Recognition of a MoaD/ThiS family protein by an antibody Fv

An isoleucine stands out among the prolines, alanine and glycines that form the tail of the target, a MoaD/ThiS family protein from an Aerophobetes bacterium. In this study, mutations were tried in an antibody Fv directed at that tail and the surface around it. All structures and outcomes described here are predictions from a structural model, unverified by experiment.

Target sequence: MPEVLVKFYAGLKEKIGKSEVAVKANNPKEAIDALKYKLGDNFSRWVLGKDGLIKDHYVFLVNEQIVNKENLNTKKLKEGDILHIFPPIAGG

Starting Fv: VH: QVQLLQSGAELVRPGASVTLSCKASGYTFTEYIMHWVKQTPVRGLDWIGAFDLELDYTASNQKVKGRAILTADKSSSTAYMELRSLTSEDSAVYYCTRQENGYYFDVWGTGTTVTVSS VL: DVLMTQTPLSLPVSLGGQASISCRSSQSLLHQVPPPFIEWYLQKPGQSPKLLIYKFSKRFSGVPDRFSGSGSGTDFTLKISRVETEDLGVYYCFQRGITPLTFGGGTKLEIK

Computed backbone of the complex, before any changes:
Amino acid sequence: MPEVLVKFYAGLKEKIGKSEVAVKANNPKEAIDALKYKLGDNFSRWVLGKDGLIKDHYVFLVNEQIVNKENLNTKKLKEGDILHIFPPIAGG
Amino acid sequence: QVQLLQSGAELVRPGASVTLSCKASGYTFTEYIMHWVKQTPVRGLDWIGAFDLELDYTASNQKVKGRAILTADKSSSTAYMELRSLTSEDSAVYYCTRQENGYYFDVWGTGTTVTVSS
Amino acid sequence: DVLMTQTPLSLPVSLGGQASISCRSSQSLLHQVPPPFIEWYLQKPGQSPKLLIYKFSKRFSGVPDRFSGSGSGTDFTLKISRVETEDLGVYYCFQRGITPLTFGGGTKLEIK
């Protein structure tokens, strides 16, 4: 299972208490599940919507590529990939 | 339906402060990002900053850093912008505007004219 | 900061004619994280700005198909075919994604 780095931006860094977290996952859906397990309810509260997926108004990327809900299980991750979670306002 | 109603015109002296209000209706106030935009005839539209109600997070243009304070009252669905240490360059129309999930400004307020006169 | 330069500043056109407004960014919008987008707004006299185009080329709901947006990298264009009196006003391009968010200087569309 590849190890990937998940980065949080702007106001999310303060709410999560970390700017980055490493997880092992084969696809973005597994990465979300690993983050829920590792970070607990605080992650779910500030990052996830009612459907248990990244909130609709956030931007979720693997490297430079936006990941849509349709592709969460099918996008393959590789060792060293960077997942980015942006709230609507991203400082600098 | 969705409306942003802004406070009335302000006439203020240099060095003073002013607080502008933007009352939202027709949507869940805390789920959308409020932005503030300045307009002058010479410079056109200038982005001032944004306040993420959900995360309680503010981003501001460096040009107004420390002088523009963005806040909100969740119980009254009202966003506020305080401008401090006013100069004649702050004379402008100020808009609030809502960022929709599609990353665009779908609703704009009516605008508040601020006149700073010596 | 990303500077958005609009040309021309004033654009006289005949009714039924065609208008083309250019917007250039001071740095490429390609390969950015998060990916920035271009939007176009129209402000008619005495009104608040209104959205026309988002995500470079997508028309907002209710915007006539005679408005089209295009471009990538540093060069972006708004085209208006068959200009009507309701199209008069000041057009602004806007980049969303690179803080501070920035507008172009505006282009005033007017009848010749």
């Amino acid at each position: 299972m590849p190890e990937v780095l998940v980065k949080f931006y702007a106001g999310l860094k303060e709410k999560i208490g970390k700017s980055e977290v490493a997880v092992k996952a084969n696809n973005p859906k597994e990465a979300i599940d690993a983050l829920k397990y590792k970070l607990g309810d605080n992650f779910s509260r500030w990052v996830l919507g009612k459907d248990g997926l990244i909130k609709d108004h956030y931007v979720f990327l693997v490297n430079e590529q936006i990941v849509n809900k349709e592709n969460l299980n099918t996008k393959k991750l590789k060792e060293g990939d960077i997942l980015h979670i942006f709230p609507p306002i991203a400082g600098g | 339906q969705v409306q942003l109603l802004q406070s009335g015109a302000e006439l203020v002296r240099p060095g003073a402060s002013v607080t502008l209000s933007c009352k939202a209706s027709g949507y869940t106030f805390t789920e959308y990002i409020m932005h503030w935009v300045k307009q002058t005839p010479v410079r056109g539209l200038d982005w001032i900053g944004a306040f993420d109600l959900e995360l309680d997070y503010t981003a501001s243009n460096q040009k107004v850093k420390g002088r523009a304070i963005l806040t909100a009252d969740k119980s009254s669905s009202t966003a506020y912008m305080e401008l401090r240490s006013l100069t004649s360059e702050d004379s402008a129309v100020y808009y609030c505007t809502r960022q929709e999930n599609g990353y665009y400004f779908d609703v704009w307020g009516t605008g508040t004219t601020v006149t700073v006169s010596s | 900061d990303v500077l958005m330069t609009q040309t021309p500043l004033s654009l006289p056109v005949s009714l039924g004619g065609q208008a083309s407004i250019s917007c250039r960014s001071s740095q490429s919008l390609l390969h950015q994280v998060p990916p920035p987008f271009i939007e176009w707004y129209l402000q008619k006299p005495g009104q608040s700005p209104k959205l026309l185009i988002y995500k470079f080329s997508k028309r907002f709901s209710g915007v006539p198909d005679r408005f089209s947006g295009s471009g990538s990298g540093t060069d972006f264009t708004l085209k208006i075919s068959r200009v009507e009196t309701e199209d008069l006003g000041v057009y602004y391009c806007f980049q969303r994604g690179i803080t501070p968010l920035t507008f172009g200087g505006g282009t005033k569309l007017e009848i010749k």

Residues are numbered sequentially along each chain. At the start, heavy-chain CDR-H2 lay against the tail isoleucine, target I89, and reached target A10, G11, L12 and W46. Light-chain CDR-L1 covered target L61, H84 and F86 and hydrogen-bonded to target E64. Each variant was built on and compared with the best design so far, called the reference.

The first variant was heavy-chain A50V+L55Q. A50 had rested against target I89, and L55 against target G11, L12, W46 and P87. According to the structural model, the pair greatly decreased binding. No reliable pose emerged. Valine may have crowded the isoleucine, or the polar glutamine may have suited a hydrophobic patch poorly, but the two effects could not be separated.

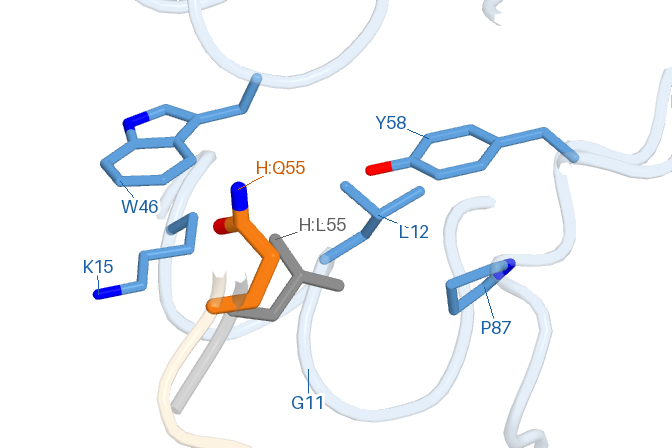
Heavy-chain L55Q, laid onto the earlier pose near target G11, L12, W46 and P87, with the old side chain gray, the new one orange and target residues blue. Only one of the repeated predictions is pictured each time, with dashes for its possible hydrogen bonds; the text follows the consensus of the predictions, so the two can differ.

Heavy-chain D52Y+Y103L was combined with light-chain P35L. D52 had touched target I89, P35 had touched target L61 and I66, and Y103 had no stable partner. Against the reference, this Fv was predicted to be a far poorer binder. Its placement on the target was uncertain, so no single mutation could be blamed.

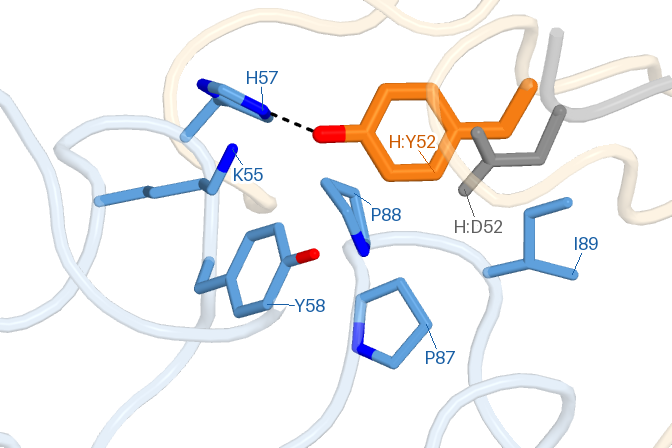
Heavy-chain D52Y with target H57, P87, P88 and I89.

Heavy-chain N101G removed a CDR-H3 side chain that only grazed target D56 and H57. In this variant, predicted recognition was about equal to that of the reference. The glycine brushed target H57 and P88, and the asparagine had evidently contributed little. It was nevertheless retained.

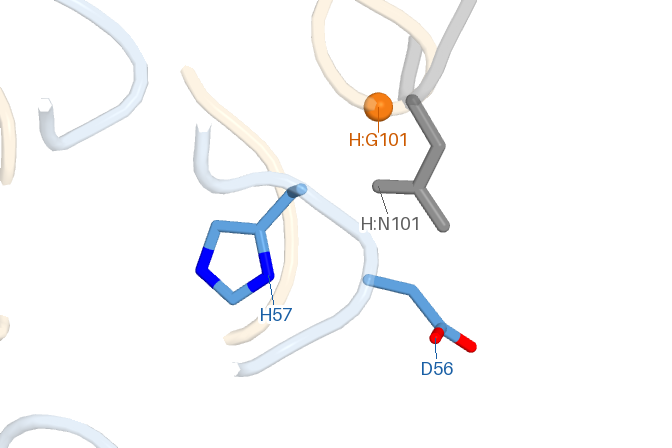
Heavy-chain N101G with target D56 and H57.

Heavy-chain L55Y replaced the leucine lying against target G11, L12, W46 and P87. Set beside the reference, its computed binding was much weaker, and the model found no dependable pose. Tyrosine is longer, flatter and more polar than leucine. Taken with the glutamine variant, this suggested a patch suited to a compact aliphatic group.

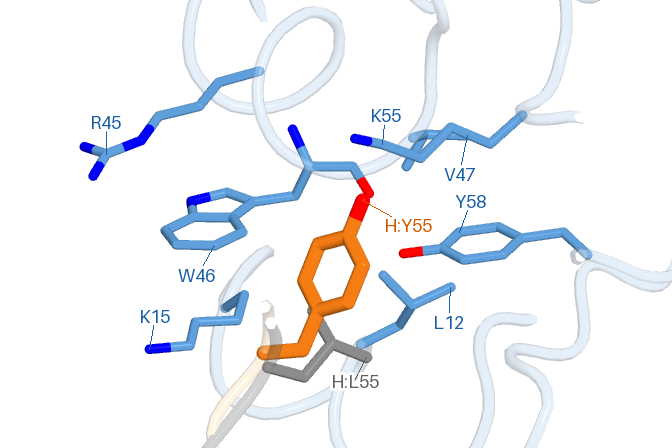
Heavy-chain L55Y, laid onto the earlier pose near target L12, K15, W46 and Y58.

Heavy-chain D52K reversed the charge of the aspartate beside target I89. The mutation rendered the modelled Fv far less sticky toward the target, with no trustworthy pose. A long, positive side chain may have been hard to accommodate so close to the tail, or the aspartate may have helped shape CDR-H2.

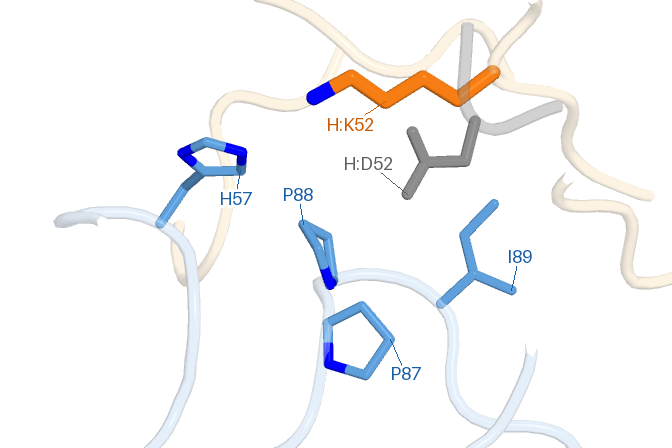
Heavy-chain D52K, laid onto the earlier pose near target H57, P87, P88 and I89.

In heavy-chain A50P+Y57S+Y103R, A50 had contacted target I89, Y57 had covered target A10, G11 and I89, and Y103 had no lasting contact. Predicted affinity fell steeply, and the complex could not be modelled with confidence. Loss of the broad tyrosine ring was one plausible cause, and backbone strain from proline another.

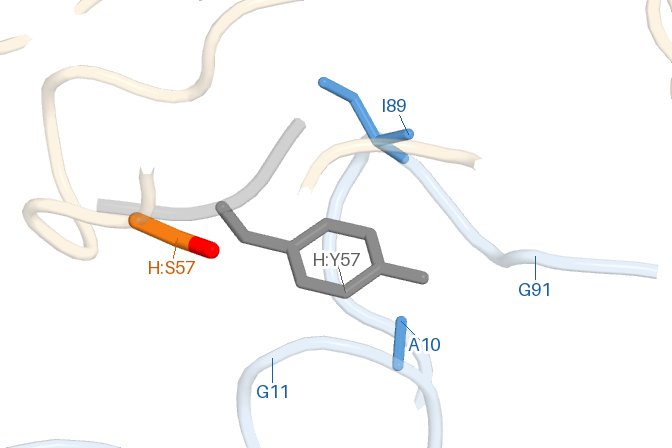
Heavy-chain Y57S, laid onto the earlier pose near target A10, G11 and I89.

Heavy-chain D52M+N101Y changed the aspartate against target I89 and the asparagine at the fringe of target D56 and H57. The model indicated a large decrease in binding and offered no secure pose. Methionine might seem a natural partner for isoleucine, but in this pairing it did not make up for whatever was lost.

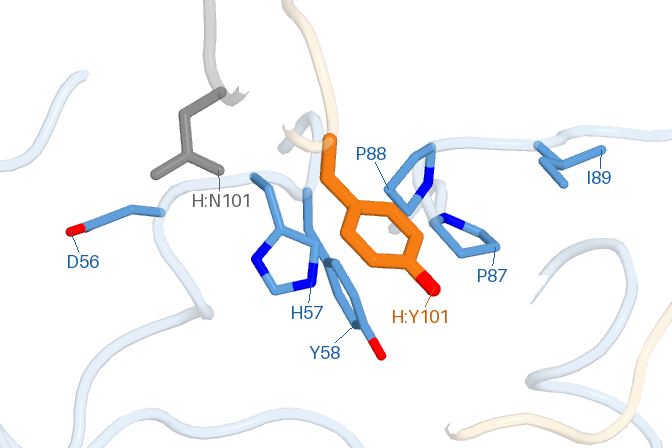
Heavy-chain N101Y, laid onto the earlier pose near target D56, H57 and P88.

Light-chain P36K altered the last of three consecutive prolines in CDR-L1, a residue with no regular target contact. It was predicted to make the Fv a better binder, and became the reference. The lysine made no regular contact either. However, light-chain Q32 now packed against target E64 and hydrogen-bonded to it through the backbone, while light-chain P35 traded target I66 for V59. Releasing the proline's constraint probably let the loop settle differently.

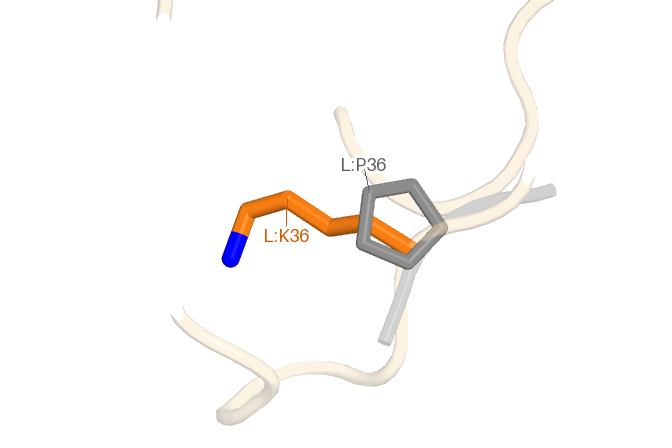
Light-chain P36K, with no target residue close enough to be drawn.

Heavy-chain D52S+N101Y again changed the neighbor of target I89 and the residue skimming target D56 and H57. Computed recognition was much poorer than in the reference. The tyrosine packed against target D56, but the serine held no contact. Heavy-chain L55 left target G11, L12 and W46 for P88, and heavy-chain D56 met target K15 and W46. CDR-H2 appeared to have slipped, and a new salt bridge to K15 did not compensate.

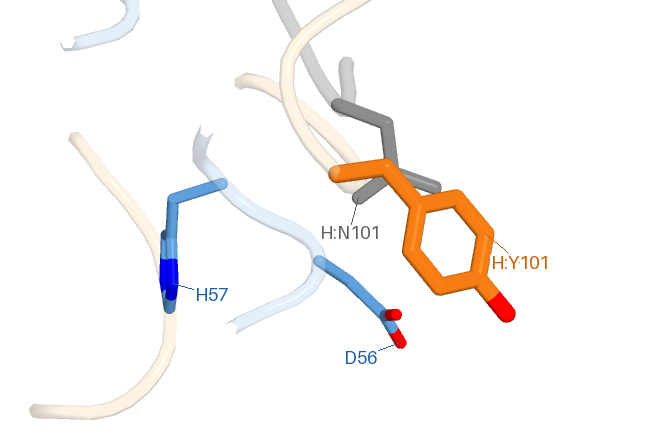
Heavy-chain N101Y with target D56 and H57.

Light-chain P34N replaced a proline resting on target F86. Compared with the reference, modelled binding was far weaker. Asparagine still touched F86, but light-chain H31, Q32 and V33 all lost interactions with target E64, including two hydrogen bonds. The proline had probably held the preceding stretch of loop in position.

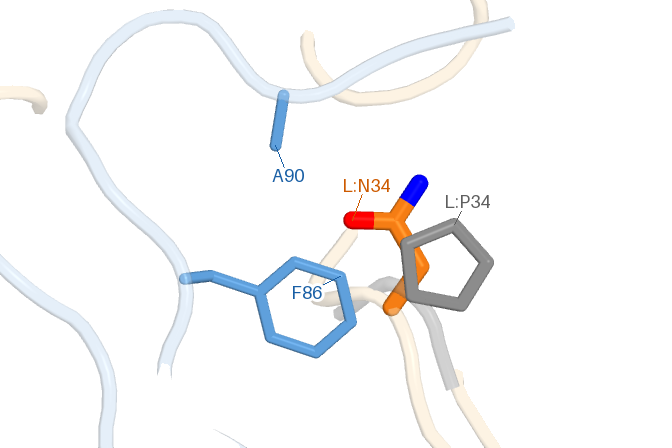
Light-chain P34N with target F86 and A90.

Heavy-chain N101T was paired with light-chain P34A, changing the light touch on target D56 and H57 and the proline on target F86. The pair left the Fv less sticky in the model. Threonine packed against D56 and H57, and alanine kept F86, yet the same interactions with target E64 disappeared. Their loss with two different replacements pointed to a need for proline's rigidity.

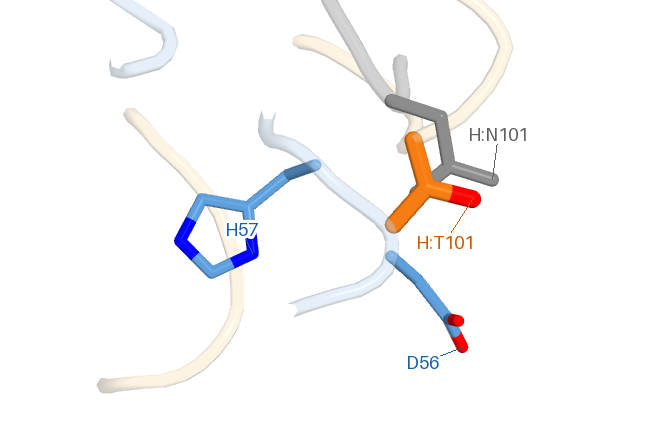
Heavy-chain N101T with target D56 and H57.

Heavy-chain D52E came with light-chain P35M. The aspartate had adjoined target I89, and the proline target V59, L61 and F86. Expected affinity dropped sharply. Glutamate reached target P88 and I89, methionine kept all the proline's partners, and heavy-chain Y57 gained target E14, but light-chain H31 lost its hydrogen bond to target E64. Conserving charge at one position and hydrophobicity at the other was not enough, perhaps because both loops depended on precise shape.

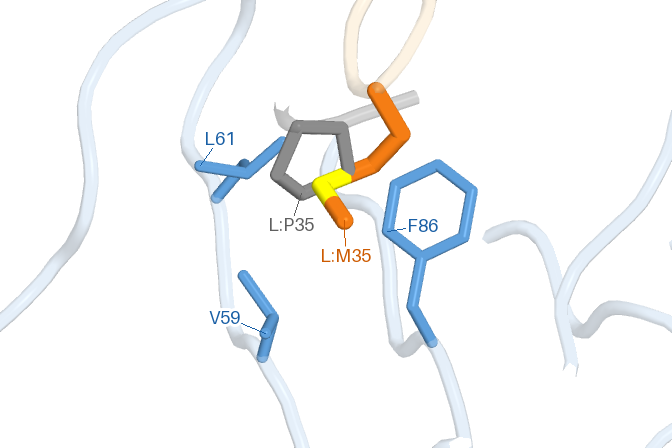
Light-chain P35M with target V59, L61 and F86.

Heavy-chain T58P was joined to light-chain Q32P+L101Y. T58 had scarcely reached target I89, Q32 had packed and hydrogen-bonded against target E64, and L101 had no consistent partner. According to the model, binding increased, and all three mutations were carried forward. Light-chain P32 lay against target L61 and E64, and light-chain Y101 against I89, while heavy-chain P58 made no stable contact. Heavy-chain E54 gained a hydrogen bond to target H57, and heavy-chain Y57 reached E14. Some interactions were lost, including heavy-chain D52 with target I89 and a hydrogen bond from heavy-chain Q99 to the P88 backbone. The new packing may have outweighed these, though no mutation could be credited alone.

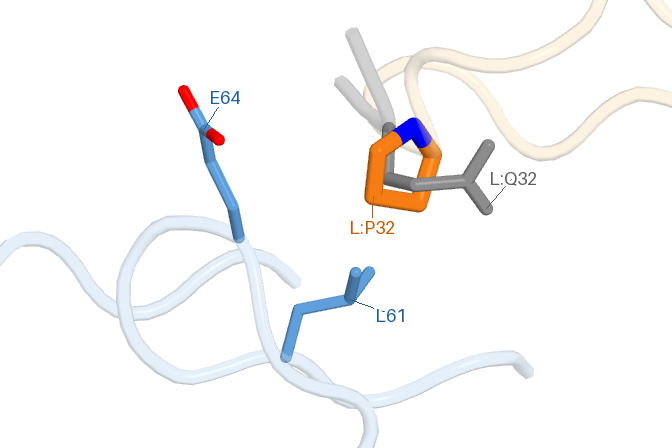
Light-chain Q32P with target L61 and E64.

Light-chain P34N+F56V changed the proline on target F86 and a CDR-L2 residue with no persistent contact. The result was predicted to be a much poorer binder than the reference. Neither new residue engaged the target, light-chain H31 and P32 lost interactions with target E64, and the bond from heavy-chain E54 to target H57 broke. The pattern resembled that of P34N alone.

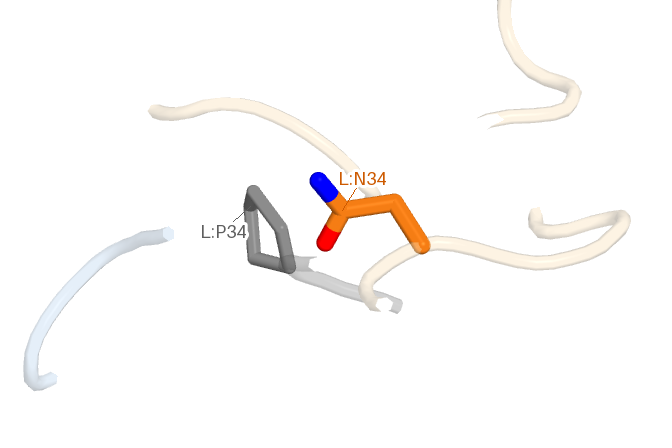
Light-chain P34N, with the old binder laid onto the new pose and no target residue close enough to be drawn.

Heavy-chain Q99D accompanied light-chain T99F. The glutamine had lightly touched target P88 and I89, and the threonine had packed against target G91. Predicted recognition improved, and this variant became the reference. The phenylalanine spanned target I89, A90 and G91, whereas the aspartate only grazed I89. Light-chain Y101 gained a hydrogen bond to the target A90 backbone and light-chain P34 reached G91, although heavy-chain Y57 lost I89. Alanine and glycine leave the backbone exposed, so a flat ring could plausibly lie close along it, but T99F was never tried alone.

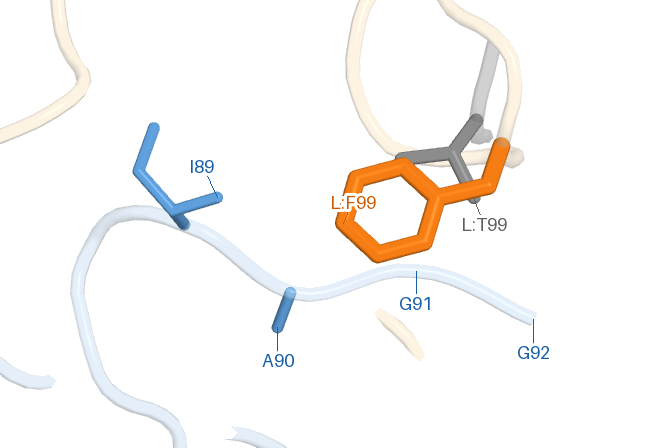
Light-chain T99F with target I89, A90, G91 and G92.

Heavy-chain I33F enlarged a CDR-H1 residue packed against target P88 and I89. Its computed binding was roughly equivalent to that of the reference, which was kept. The ring had the same partners, heavy-chain H35 and D52 came against I89, and the heavy-chain L55 backbone hydrogen-bonded to target K15. These added contacts brought no clear benefit, and either hydrophobic side chain seemed adequate.

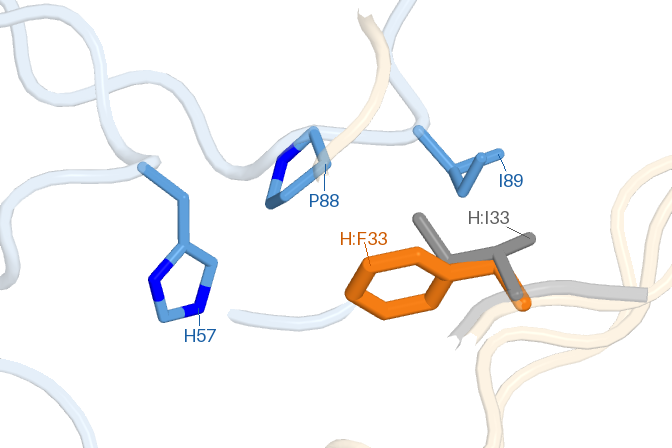
Heavy-chain I33F with target H57, P88 and I89.

Heavy-chain N101W was combined with light-chain G97V. The asparagine had packed against target H57, and the glycine had shared a backbone hydrogen bond with target G92. The modelled Fv was hardly more or less sticky, and neither mutation was adopted. Tryptophan covered target H57 and P88, heavy-chain E54 bonded to target Y58, and heavy-chain D56 formed a salt bridge with target K15. Meanwhile the G92 bond vanished, light-chain H31 left target E64, and light-chain P32 left L61. Gains and losses may have cancelled.

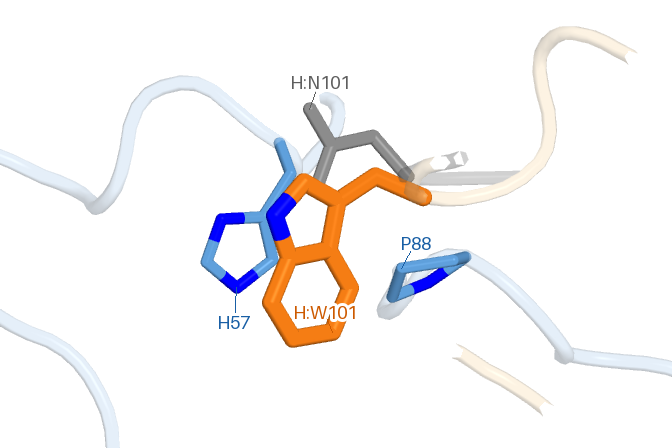
Heavy-chain N101W with target H57 and P88.

Light-chain I98F changed a residue in marginal contact with target G92. Predicted affinity stayed about level, and the reference stood. The ring found no lasting partner, and light-chain Y101 lost its hydrogen bond to target A90. Extra bulk here apparently had little to pack against.

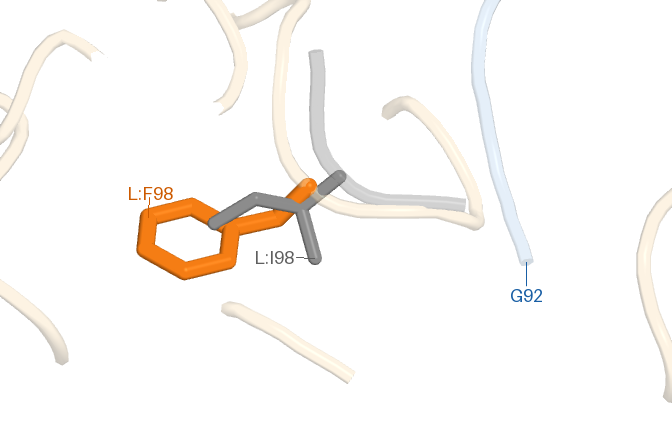
Light-chain I98F with target G92.

The best design overall carried heavy-chain T58P+Q99D and light-chain Q32P+P36K+T99F+L101Y. It was predicted to bind far better than the starting Fv, with a confidently modelled interface.

Final Fv: VH: QVQLLQSGAELVRPGASVTLSCKASGYTFTEYIMHWVKQTPVRGLDWIGAFDLELDYPASNQKVKGRAILTADKSSSTAYMELRSLTSEDSAVYYCTRDENGYYFDVWGTGTTVTVSS VL: DVLMTQTPLSLPVSLGGQASISCRSSQSLLHPVPPKFIEWYLQKPGQSPKLLIYKFSKRFSGVPDRFSGSGSGTDFTLKISRVETEDLGVYYCFQRGIFPYTFGGGTKLEIK

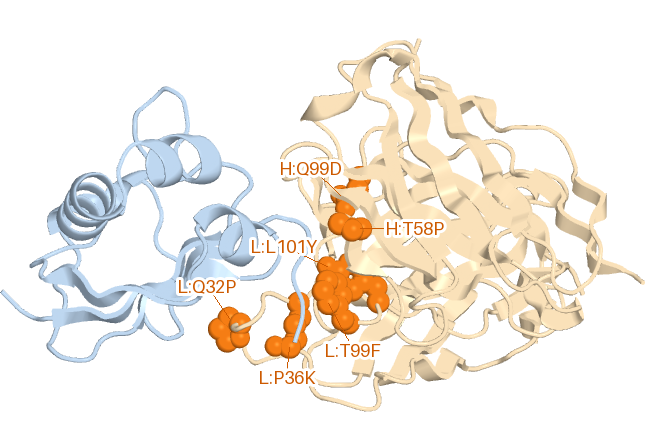
The whole final complex, with the target pale blue, the binder pale orange and side chains that differ from the start as orange spheres.

The predictions favored a binder that enclosed the target's tail and held the surfaces on both sides. Target P88 and I89 were met by a hydrophobic residue at heavy-chain 33, either isoleucine or phenylalanine, and by the small heavy-chain A50. Along target I89 to G92, the favored design placed phenylalanine at light-chain 99 and made hydrogen bonds to the backbone from light-chain Y101 and G97.

On one side, the patch around target L12 and W46 favored leucine at heavy-chain 55, with heavy-chain Y57 over target A10, G11 and E14 and the acidic heavy-chain E54 paired with target K55 and H57. On the other, target V59, L61, H84 and F86 were covered by a compact, nonpolar CDR-L1, with prolines at light-chain 32, 34 and 35 and with light-chain H31 bonded to target E64. Lysine was preferred to proline at light-chain 36.

The predictions argued against tyrosine, and possibly glutamine, at heavy-chain 55, and against replacing light-chain P34. Every variant lacking heavy-chain D52 also fared much worse, although only lysine was tried alone. Added bulk at heavy-chain 101 or light-chain 98 offered no evident advantage. Throughout, the model seemed to reward a well-positioned loop more than an extra contact.